The target was a Roadblock/LAMTOR2 domain-containing protein from Ochrophyta, possibly a single domain of a longer chain.

Target sequence: MSGNQANEVDEVIKELKKNKGFHGFVIMNNDGIVIRHEQMEYKTAVHHAYLVLDLCAKAKDHIRQLFEAPENEVESLRLKTSFYEMIISQHGNFTLVVVQMEEAVIPKEAAAEAEEKKAE

Its site was a patch of loops with adjoining strand and helix residues, engaged by a 124-residue nanobody. Numbering ran sequentially along each chain, without an antibody scheme.

Starting nanobody: QVQLVESGGGLVQPGGSLRLSCAASGFTTDHYIDGWFRQDPGKEREFVAALSNTSSATAYADSVKGRFTISRDNAKNTLYLQMNNPKPEDTAVYYCARLEYFGQVSSASDYDYWGQGTQVTVSS

Co-folded model of the target and the binder:
Amino acid sequence: MSGNQANEVDEVIKELKKNKGFHGFVIMNNDGIVIRHEQMEYKTAVHHAYLVLDLCAKAKDHIRQLFEAPENEVESLRLKTSFYEMIISQHGNFTLVVVQMEEAVIPKEAAAEAEEKKAE
Amino acid sequence: QVQLVESGGGLVQPGGSLRLSCAASGFTTDHYIDGWFRQDPGKEREFVAALSNTSSATAYADSVKGRFTISRDNAKNTLYLQMNNPKPEDTAVYYCARLEYFGQVSSASDYDYWGQGTQVTVSS
Repeated sequence: MSGNQANEVDEVIKELKKNKGFHGFVIMNNDGIVIRHEQMEYKTAVHHAYLVLDLCAKAKDHIRQLFEAPENEVESLRLKTSFYEMIISQHGNFTLVVVQMEEAVIPKEAAAEAEEKKAE
Repeated sequence: QVQLVESGGGLVQPGGSLRLSCAASGFTTDHYIDGWFRQDPGKEREFVAALSNTSSATAYADSVKGRFTISRDNAKNTLYLQMNNPKPEDTAVYYCARLEYFGQVSSASDYDYWGQGTQVTVSS
């Protein structure tokens, strides 16, 4: 029984790793205890845990001030910084943070400028 | 076995230019951040610049913004630091480094792999 559940969790993690930008994750409980982490140091994972839980709590409080039930539940948060993207979702007593590194996209303006410079 | 090897250091006059190279070999990771750091004898390594290999996002220390440019040639698996208008305070040993774990790009302690360094001397 527990071996079958462990395989299912492992399969979900395998699917996460197939995401092109995948760059690690952390799973924590509502008390801020890190359950599992990959591609980050434990101290980084712990730092994420307490800050992410605080951020989620504040986001839920603010959304509940803006909207009435059932339209007042936060399903996920997506944060993009200069080098990383973080997708945060909460399910029951657990919070999942997925870290991604977005693939480069050549801006149209930059491509046009390069073409003009070559033409000269 | 992974390796980062810096080259291109040397003596440069203020207002001139110098380009540092860092050749990477043996790495198998797809997503990482490459950085340049510098160090005076007896001091901690100081952040200079960082570059994401996927998004081309960059960061620079305030002291080098507008003068130094970090870039990468993926075909050659080589990282560069173009040093324009160098100043005497830019004199240091320059290190390239690779951050493969999730971490702060300006924090030397977060980087996982380091080169051995190349000396840059800016004459006064």

At the start, CDR1 lay by target Lys20 and Met101, CDR2 by target Phe83 and the Glu102 to Ala104 loop, and CDR3 by target Gln39 to Glu41 and Tyr84. Every structure and effect described here came from computational prediction, and none was measured. Each round altered the incumbent, the best nanobody so far.

Round 1 made Y32K in CDR1, where the tyrosine only grazed target Met101. For binding to the target, the swap was predicted to be detrimental. Lys32 hydrogen-bonded to the backbone of target Lys20 and packed against His23 and Met101, but binder His31 and Thr54 lost hydrogen bonds to target Glu103 and Glu102, respectively. Those losses may have outweighed the gains.

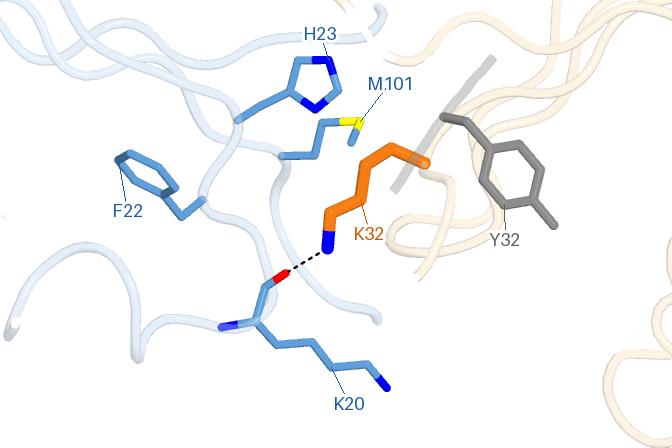
Y32K near target Lys20, His23 and Met101, with the old side chain gray, the new one orange and target residues blue. These views use one predicted model apiece and draw its polar contacts as dashes; a bond that most other predictions lack is treated as absent in the text.

Round 2 made H31R in CDR1. The histidine had packed against target Met101 and hydrogen-bonded to Glu103 and the Lys20 backbone. Set against the incumbent, the variant showed superior predicted binding and replaced it. Arg31 gave up target Glu103 but bonded to the backbones of both Lys20 and Met101, while resting on Gly21 and Met101. Its long reach and multiple hydrogen-bond donors probably suited these backbone carbonyls.

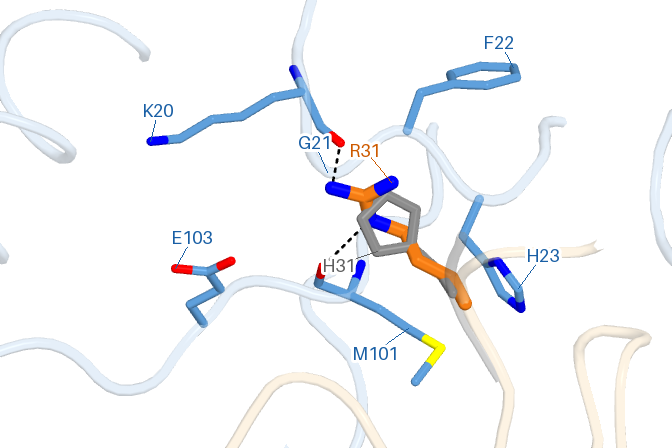
H31R among target Lys20, Gly21, Met101 and Glu103.

Round 3 paired I33L in CDR1 with A50Y in CDR2. The isoleucine had sat against target Phe83, Tyr84 and Met101, while the alanine just brushed Phe83. The expected effect on affinity was strongly detrimental. The complex could not be placed reliably. A tyrosine may have been too bulky beside target Phe83, though the pair did not separate the swaps.

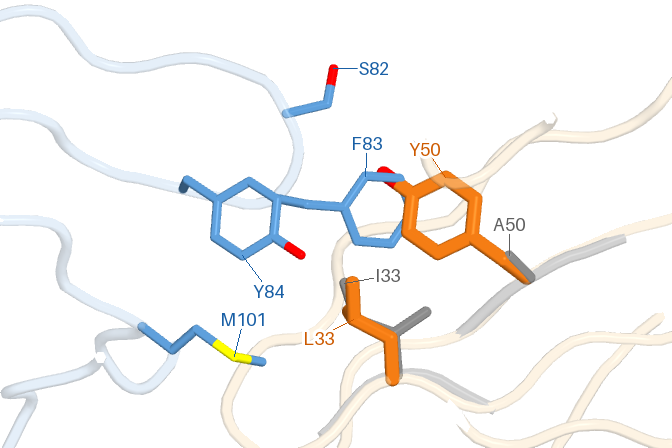
I33L and A50Y overlaid on the incumbent's pose, by target Phe83, Tyr84 and Met101.

Round 4 combined I33R, at that same hydrophobic contact, with A57G in CDR2, where the alanine leaned on target Phe83. For binding, the pair was predicted to be highly detrimental. No dependable pose emerged. Putting a charge into a nonpolar patch and removing a packing methyl group were both plausible causes.

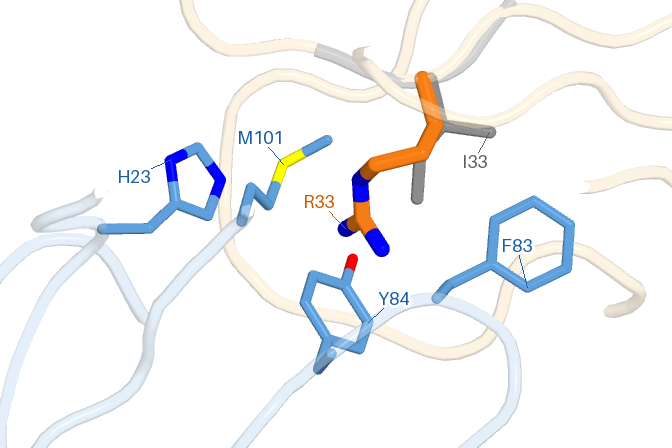
I33R overlaid on the incumbent's pose, by target Phe83, Tyr84 and Met101.

Round 5 made L51R in CDR2 and Y101D in CDR3. The leucine hardly met target Phe83, and the tyrosine lay along target Gln39, Met40 and Glu41. The variant's modelled binding was indistinguishable from the incumbent's, so the incumbent stayed. Arg51 remained peripheral, and Asp101 kept target Gln39 and Met40 but not Glu41. The aromatic ring appeared dispensable.

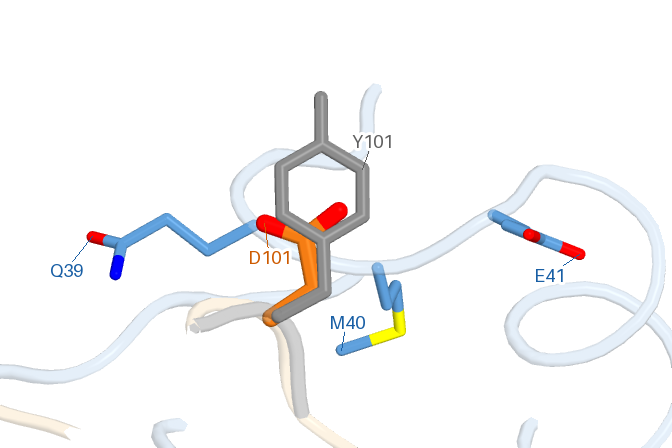
Y101D beside target Gln39, Met40 and Glu41.

Round 6 made S55N in CDR2, where the serine rested against target Glu103 and Ala104. No effect on affinity was expected, and the swap was not kept. Asn55 found no consistent partner, which suggested that the serine's contacts had contributed little.

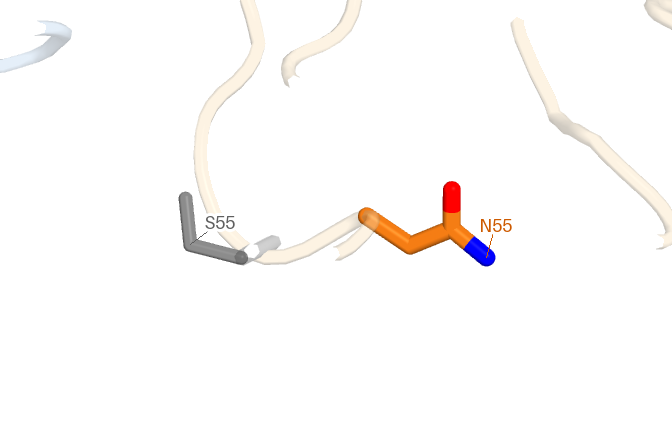
S55N with the earlier binder overlaid on the new pose, and no target residue near enough to draw.

Round 7 made F102E and G103K in CDR3. The phenylalanine had packed against target Met40, Thr44, His48, Tyr84 and Val99, with a backbone-to-backbone hydrogen bond to Gln39. The glycine's backbone had bonded to target Tyr84. For binding, the pair was computed to be severely detrimental. The new glutamate hydrogen-bonded to target His48 and the lysine formed a salt bridge with Glu41, but the Gln39 bond and the Met40 and Thr44 packing disappeared. The new polar contacts seemed poor compensation in a largely nonpolar pocket.

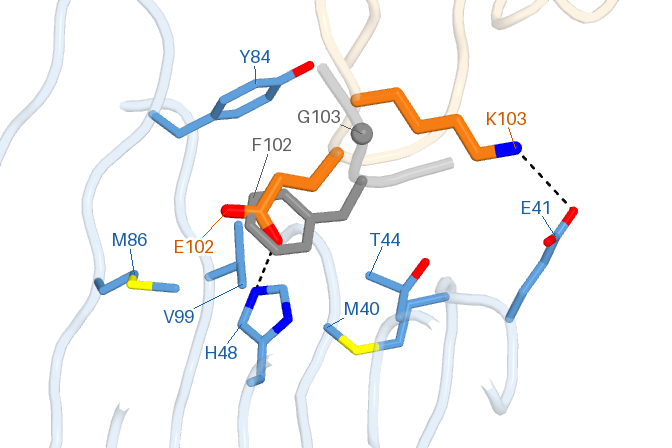
F102E and G103K among target Met40, Glu41, His48, Tyr84 and Val99.

Round 8 joined S52T in CDR2 with L99F in CDR3. The serine had packed against target Phe83, and the leucine had skimmed Tyr84. Compared with the incumbent, predicted binding was far inferior. Thr52 added target Met101 and Phe99 stayed marginal, while binder Arg31 lost target Gly21 and binder Tyr101 lost target Glu41. Added bulk may have shifted the loops, but these small changes did not explain so large a drop.

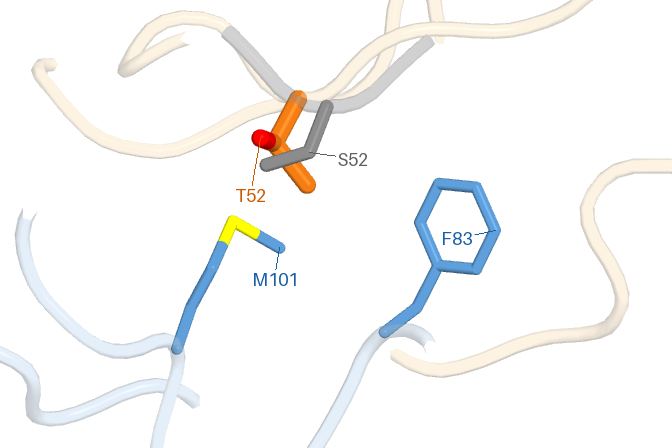
S52T beside target Phe83 and Met101.

Round 9 made S56F in CDR2, where the serine scarcely reached target Ala104. The predicted effect on affinity was negligible, leaving the incumbent in place. Phe56 packed against target Ala104, and binder Ser55 gained a backbone bond to target Glu102. Extra contact at this rim apparently counted for little.

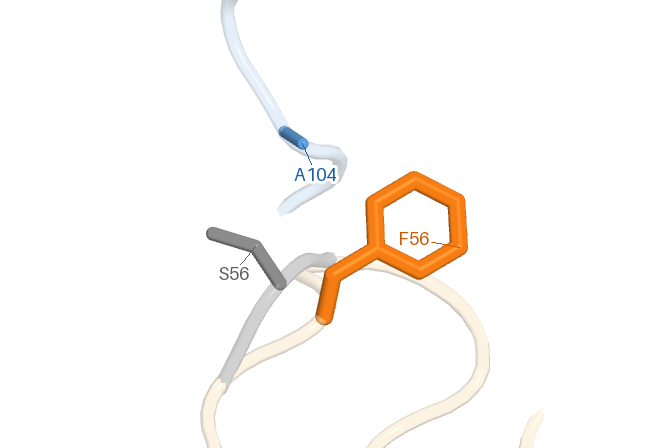
S56F next to target Ala104.

Round 10 made A50M, replacing the alanine at the edge of target Phe83. For binding, the swap was predicted to be strongly detrimental. No trustworthy pose was obtained. As with the tyrosine in round 3, a larger side chain probably took space that target Phe83 needed.

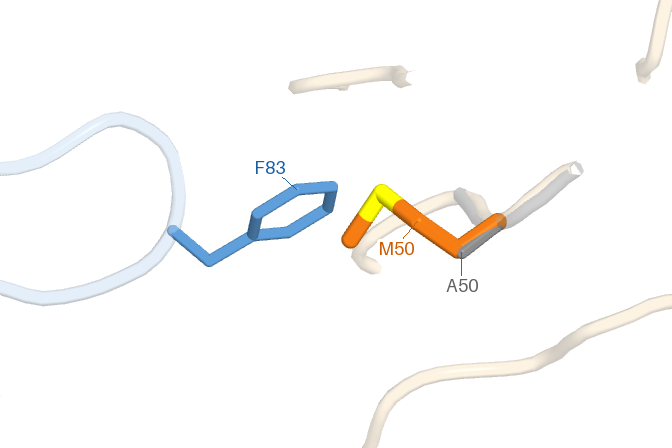
A50M overlaid on the incumbent's pose, next to target Phe83.

Round 11 made Y32S and I33L. The tyrosine had been in slight contact with target Met101, and the isoleucine had packed against Phe83, Tyr84 and Met101. Against the incumbent, modelled binding was inferior. Both new residues kept the same partners, so the contacts offered no explanation. Tyr32, also removed in round 1, may have supported CDR1, or leucine may have fitted less well. The pose survived with Leu33, pointing toward A50Y as the larger problem in round 3.

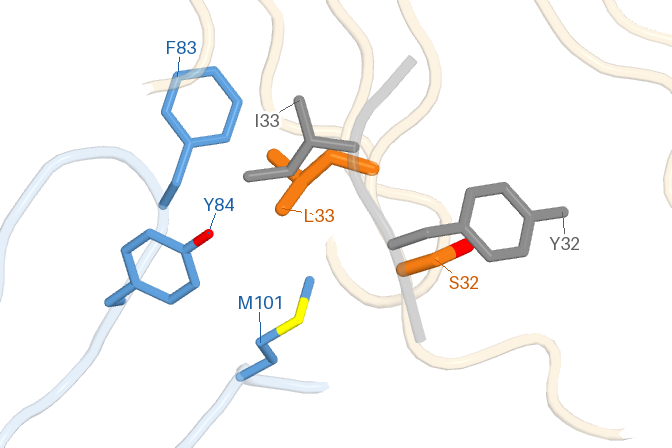
Y32S and I33L near target Phe83, Tyr84 and Met101.

Round 12 made V105P in CDR3, where the valine lay against target Phe83. No change in affinity was expected, and valine was retained. Pro105 preserved that packing, and binder Ala50 now met the ring too. Either compact nonpolar residue seemed adequate.

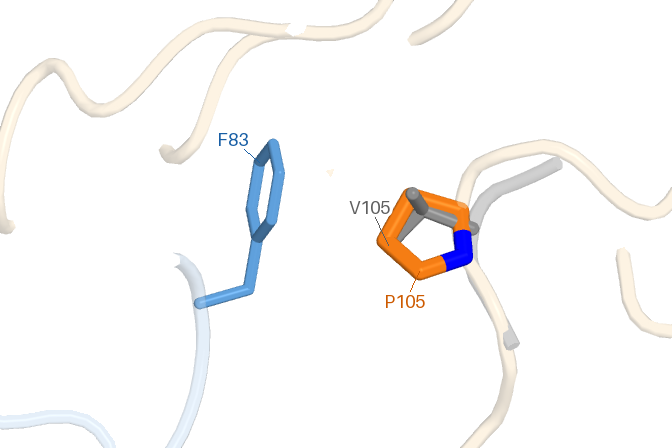
V105P against target Phe83.

Round 13 made G103K alone, at the glycine whose backbone bonded to target Tyr84. For binding, it was predicted to be highly detrimental. Lys103 kept that bond and again formed a salt bridge with target Glu41, but binder Glu100 and Phe102 lost their backbone bonds to target His23 and Gln39, respectively. The loop probably depended on glycine's small size or conformational freedom. This swap alone could have accounted for round 7.

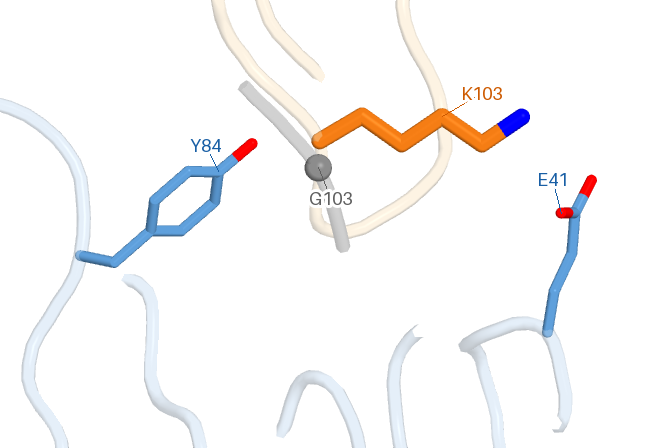
G103K with target Glu41 and Tyr84.

Round 14 made N53V and S55D in CDR2. The asparagine had grazed target Met101, and the serine had rested on Glu103 and Ala104. The variant's computed binding was far inferior to the incumbent's. Its pose was too uncertain to read. Aspartate may have been repelled by target Glu102 and Glu103, or the branched valine may have distorted the loop.

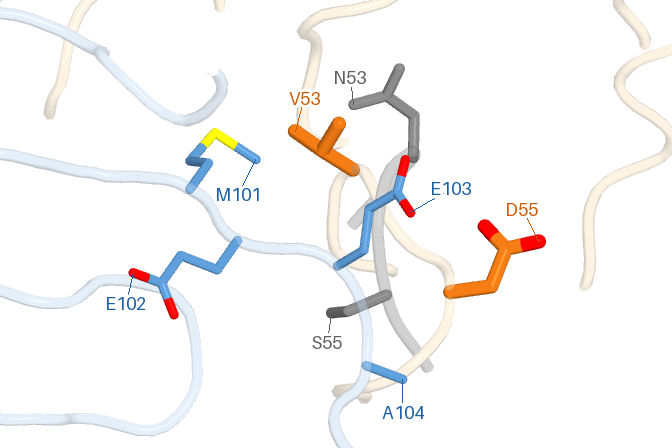
N53V and S55D overlaid on the incumbent's pose, along target Met101 to Ala104.

Round 15 made A50S and A59V in CDR2. Ala50 had brushed target Phe83, and Ala59 had packed against it. The expected effect on affinity was severely detrimental. No reliable complex was predicted. Added polarity or added bulk beside the ring could have been responsible, and neither was tested alone.

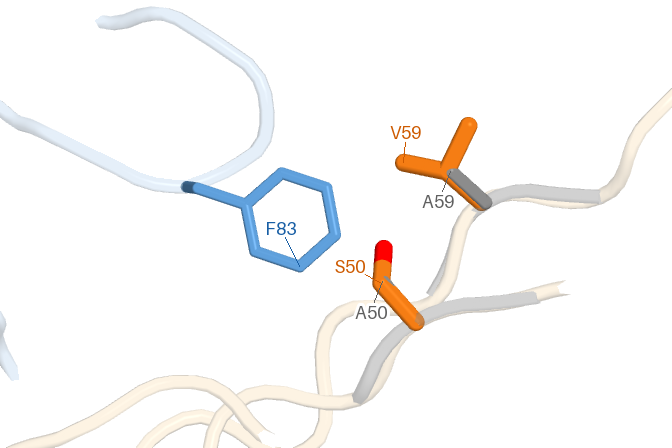
A50S and A59V overlaid on the incumbent's pose, around target Phe83.

Round 16 made Y101L and F102V in CDR3. The tyrosine had covered target Gln39 to Glu41, and the phenylalanine had occupied the pocket of Met40, Thr44, His48, Tyr84 and Val99. For binding, the pair was predicted to be beneficial, and it entered the incumbent. Leu101 touched only target Gln39. Val102 gave up target Thr44 and His48 but kept Met40, Tyr84, Val99 and the backbone bond to Gln39. Smaller hydrophobic residues may have seated the loop more comfortably, though neither could be credited separately.

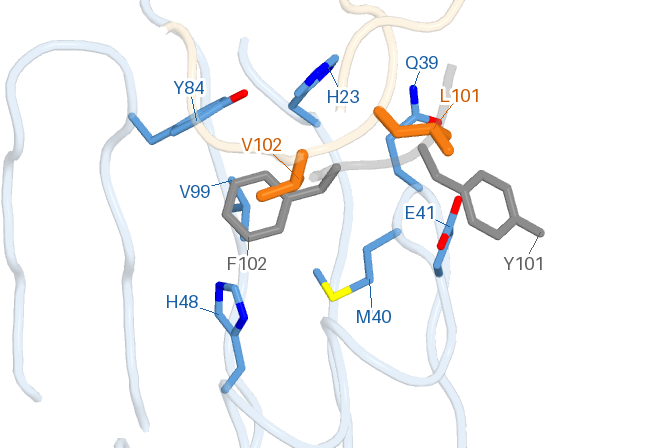
Y101L and F102V with target Gln39, Met40, Tyr84 and Val99.

Round 17 made L51F and S55N in CDR2. In this incumbent, the leucine hardly reached target Phe83 and the serine hardly reached target Glu102. The variant's predicted binding was superior, and it became the incumbent. Phe51 stayed peripheral, while Asn55 hydrogen-bonded to the backbone of target Ser82 and packed against Ala104. Binder Ala57 also gained target Ser82, and binder Arg31 bonded to the target Phe22 backbone. Since S55N had been neutral in round 6, Phe51 or the altered CDR3 may have helped position it.

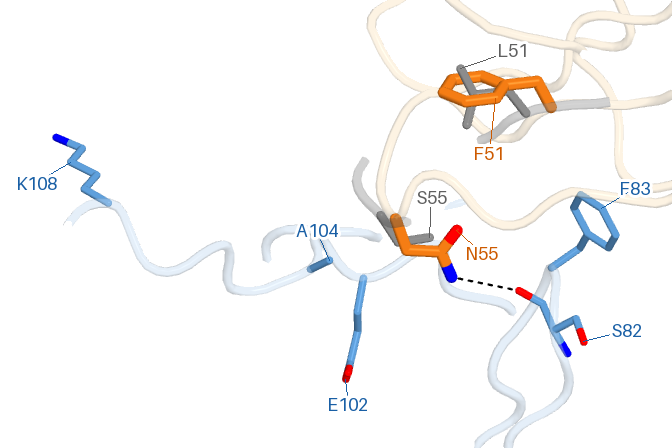
L51F and S55N near target Ser82, Phe83, Glu102 and Ala104.

The best design carried H31R, L51F, S55N, Y101L and F102V. Its interface was modelled with confidence, and its predicted binding was far better than that of the starting nanobody.

Final nanobody: QVQLVESGGGLVQPGGSLRLSCAASGFTTDRYIDGWFRQDPGKEREFVAAFSNTNSATAYADSVKGRFTISRDNAKNTLYLQMNNPKPEDTAVYYCARLELVGQVSSASDYDYWGQGTQVTVSS

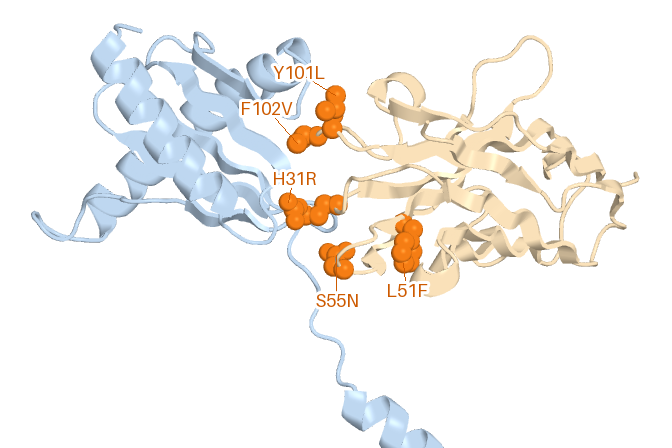
The final complex, with the target pale blue, the binder pale orange and side chains changed from the start as orange spheres.

The predictions favored close, mostly nonpolar packing around target Phe83, Tyr84 and Met101. On the binder, that meant isoleucine at 33, small residues at 50, 52, 57 and 59, and valine or proline at 105. In CDR3 they favored glycine at 103 and the leucine and valine pair at 101 and 102, with the valine against target Met40, Tyr84 and Val99.

Backbone hydrogen bonds framed this core. The favored design used binder Arg31 to reach the target loop around Gly21, Thr54 to pair with target Glu102 and Ala104, Asn55 to reach target Ser82, and the CDR3 backbone to hold target His23, Gln39 and Tyr84. The predictions argued against bulk at binder position 50 and against lysine at 32 or 103, even when it made new bonds. Less certainly, because the swaps came in pairs, they disfavored charges in the hydrophobic core and an acid facing the target's acidic loop.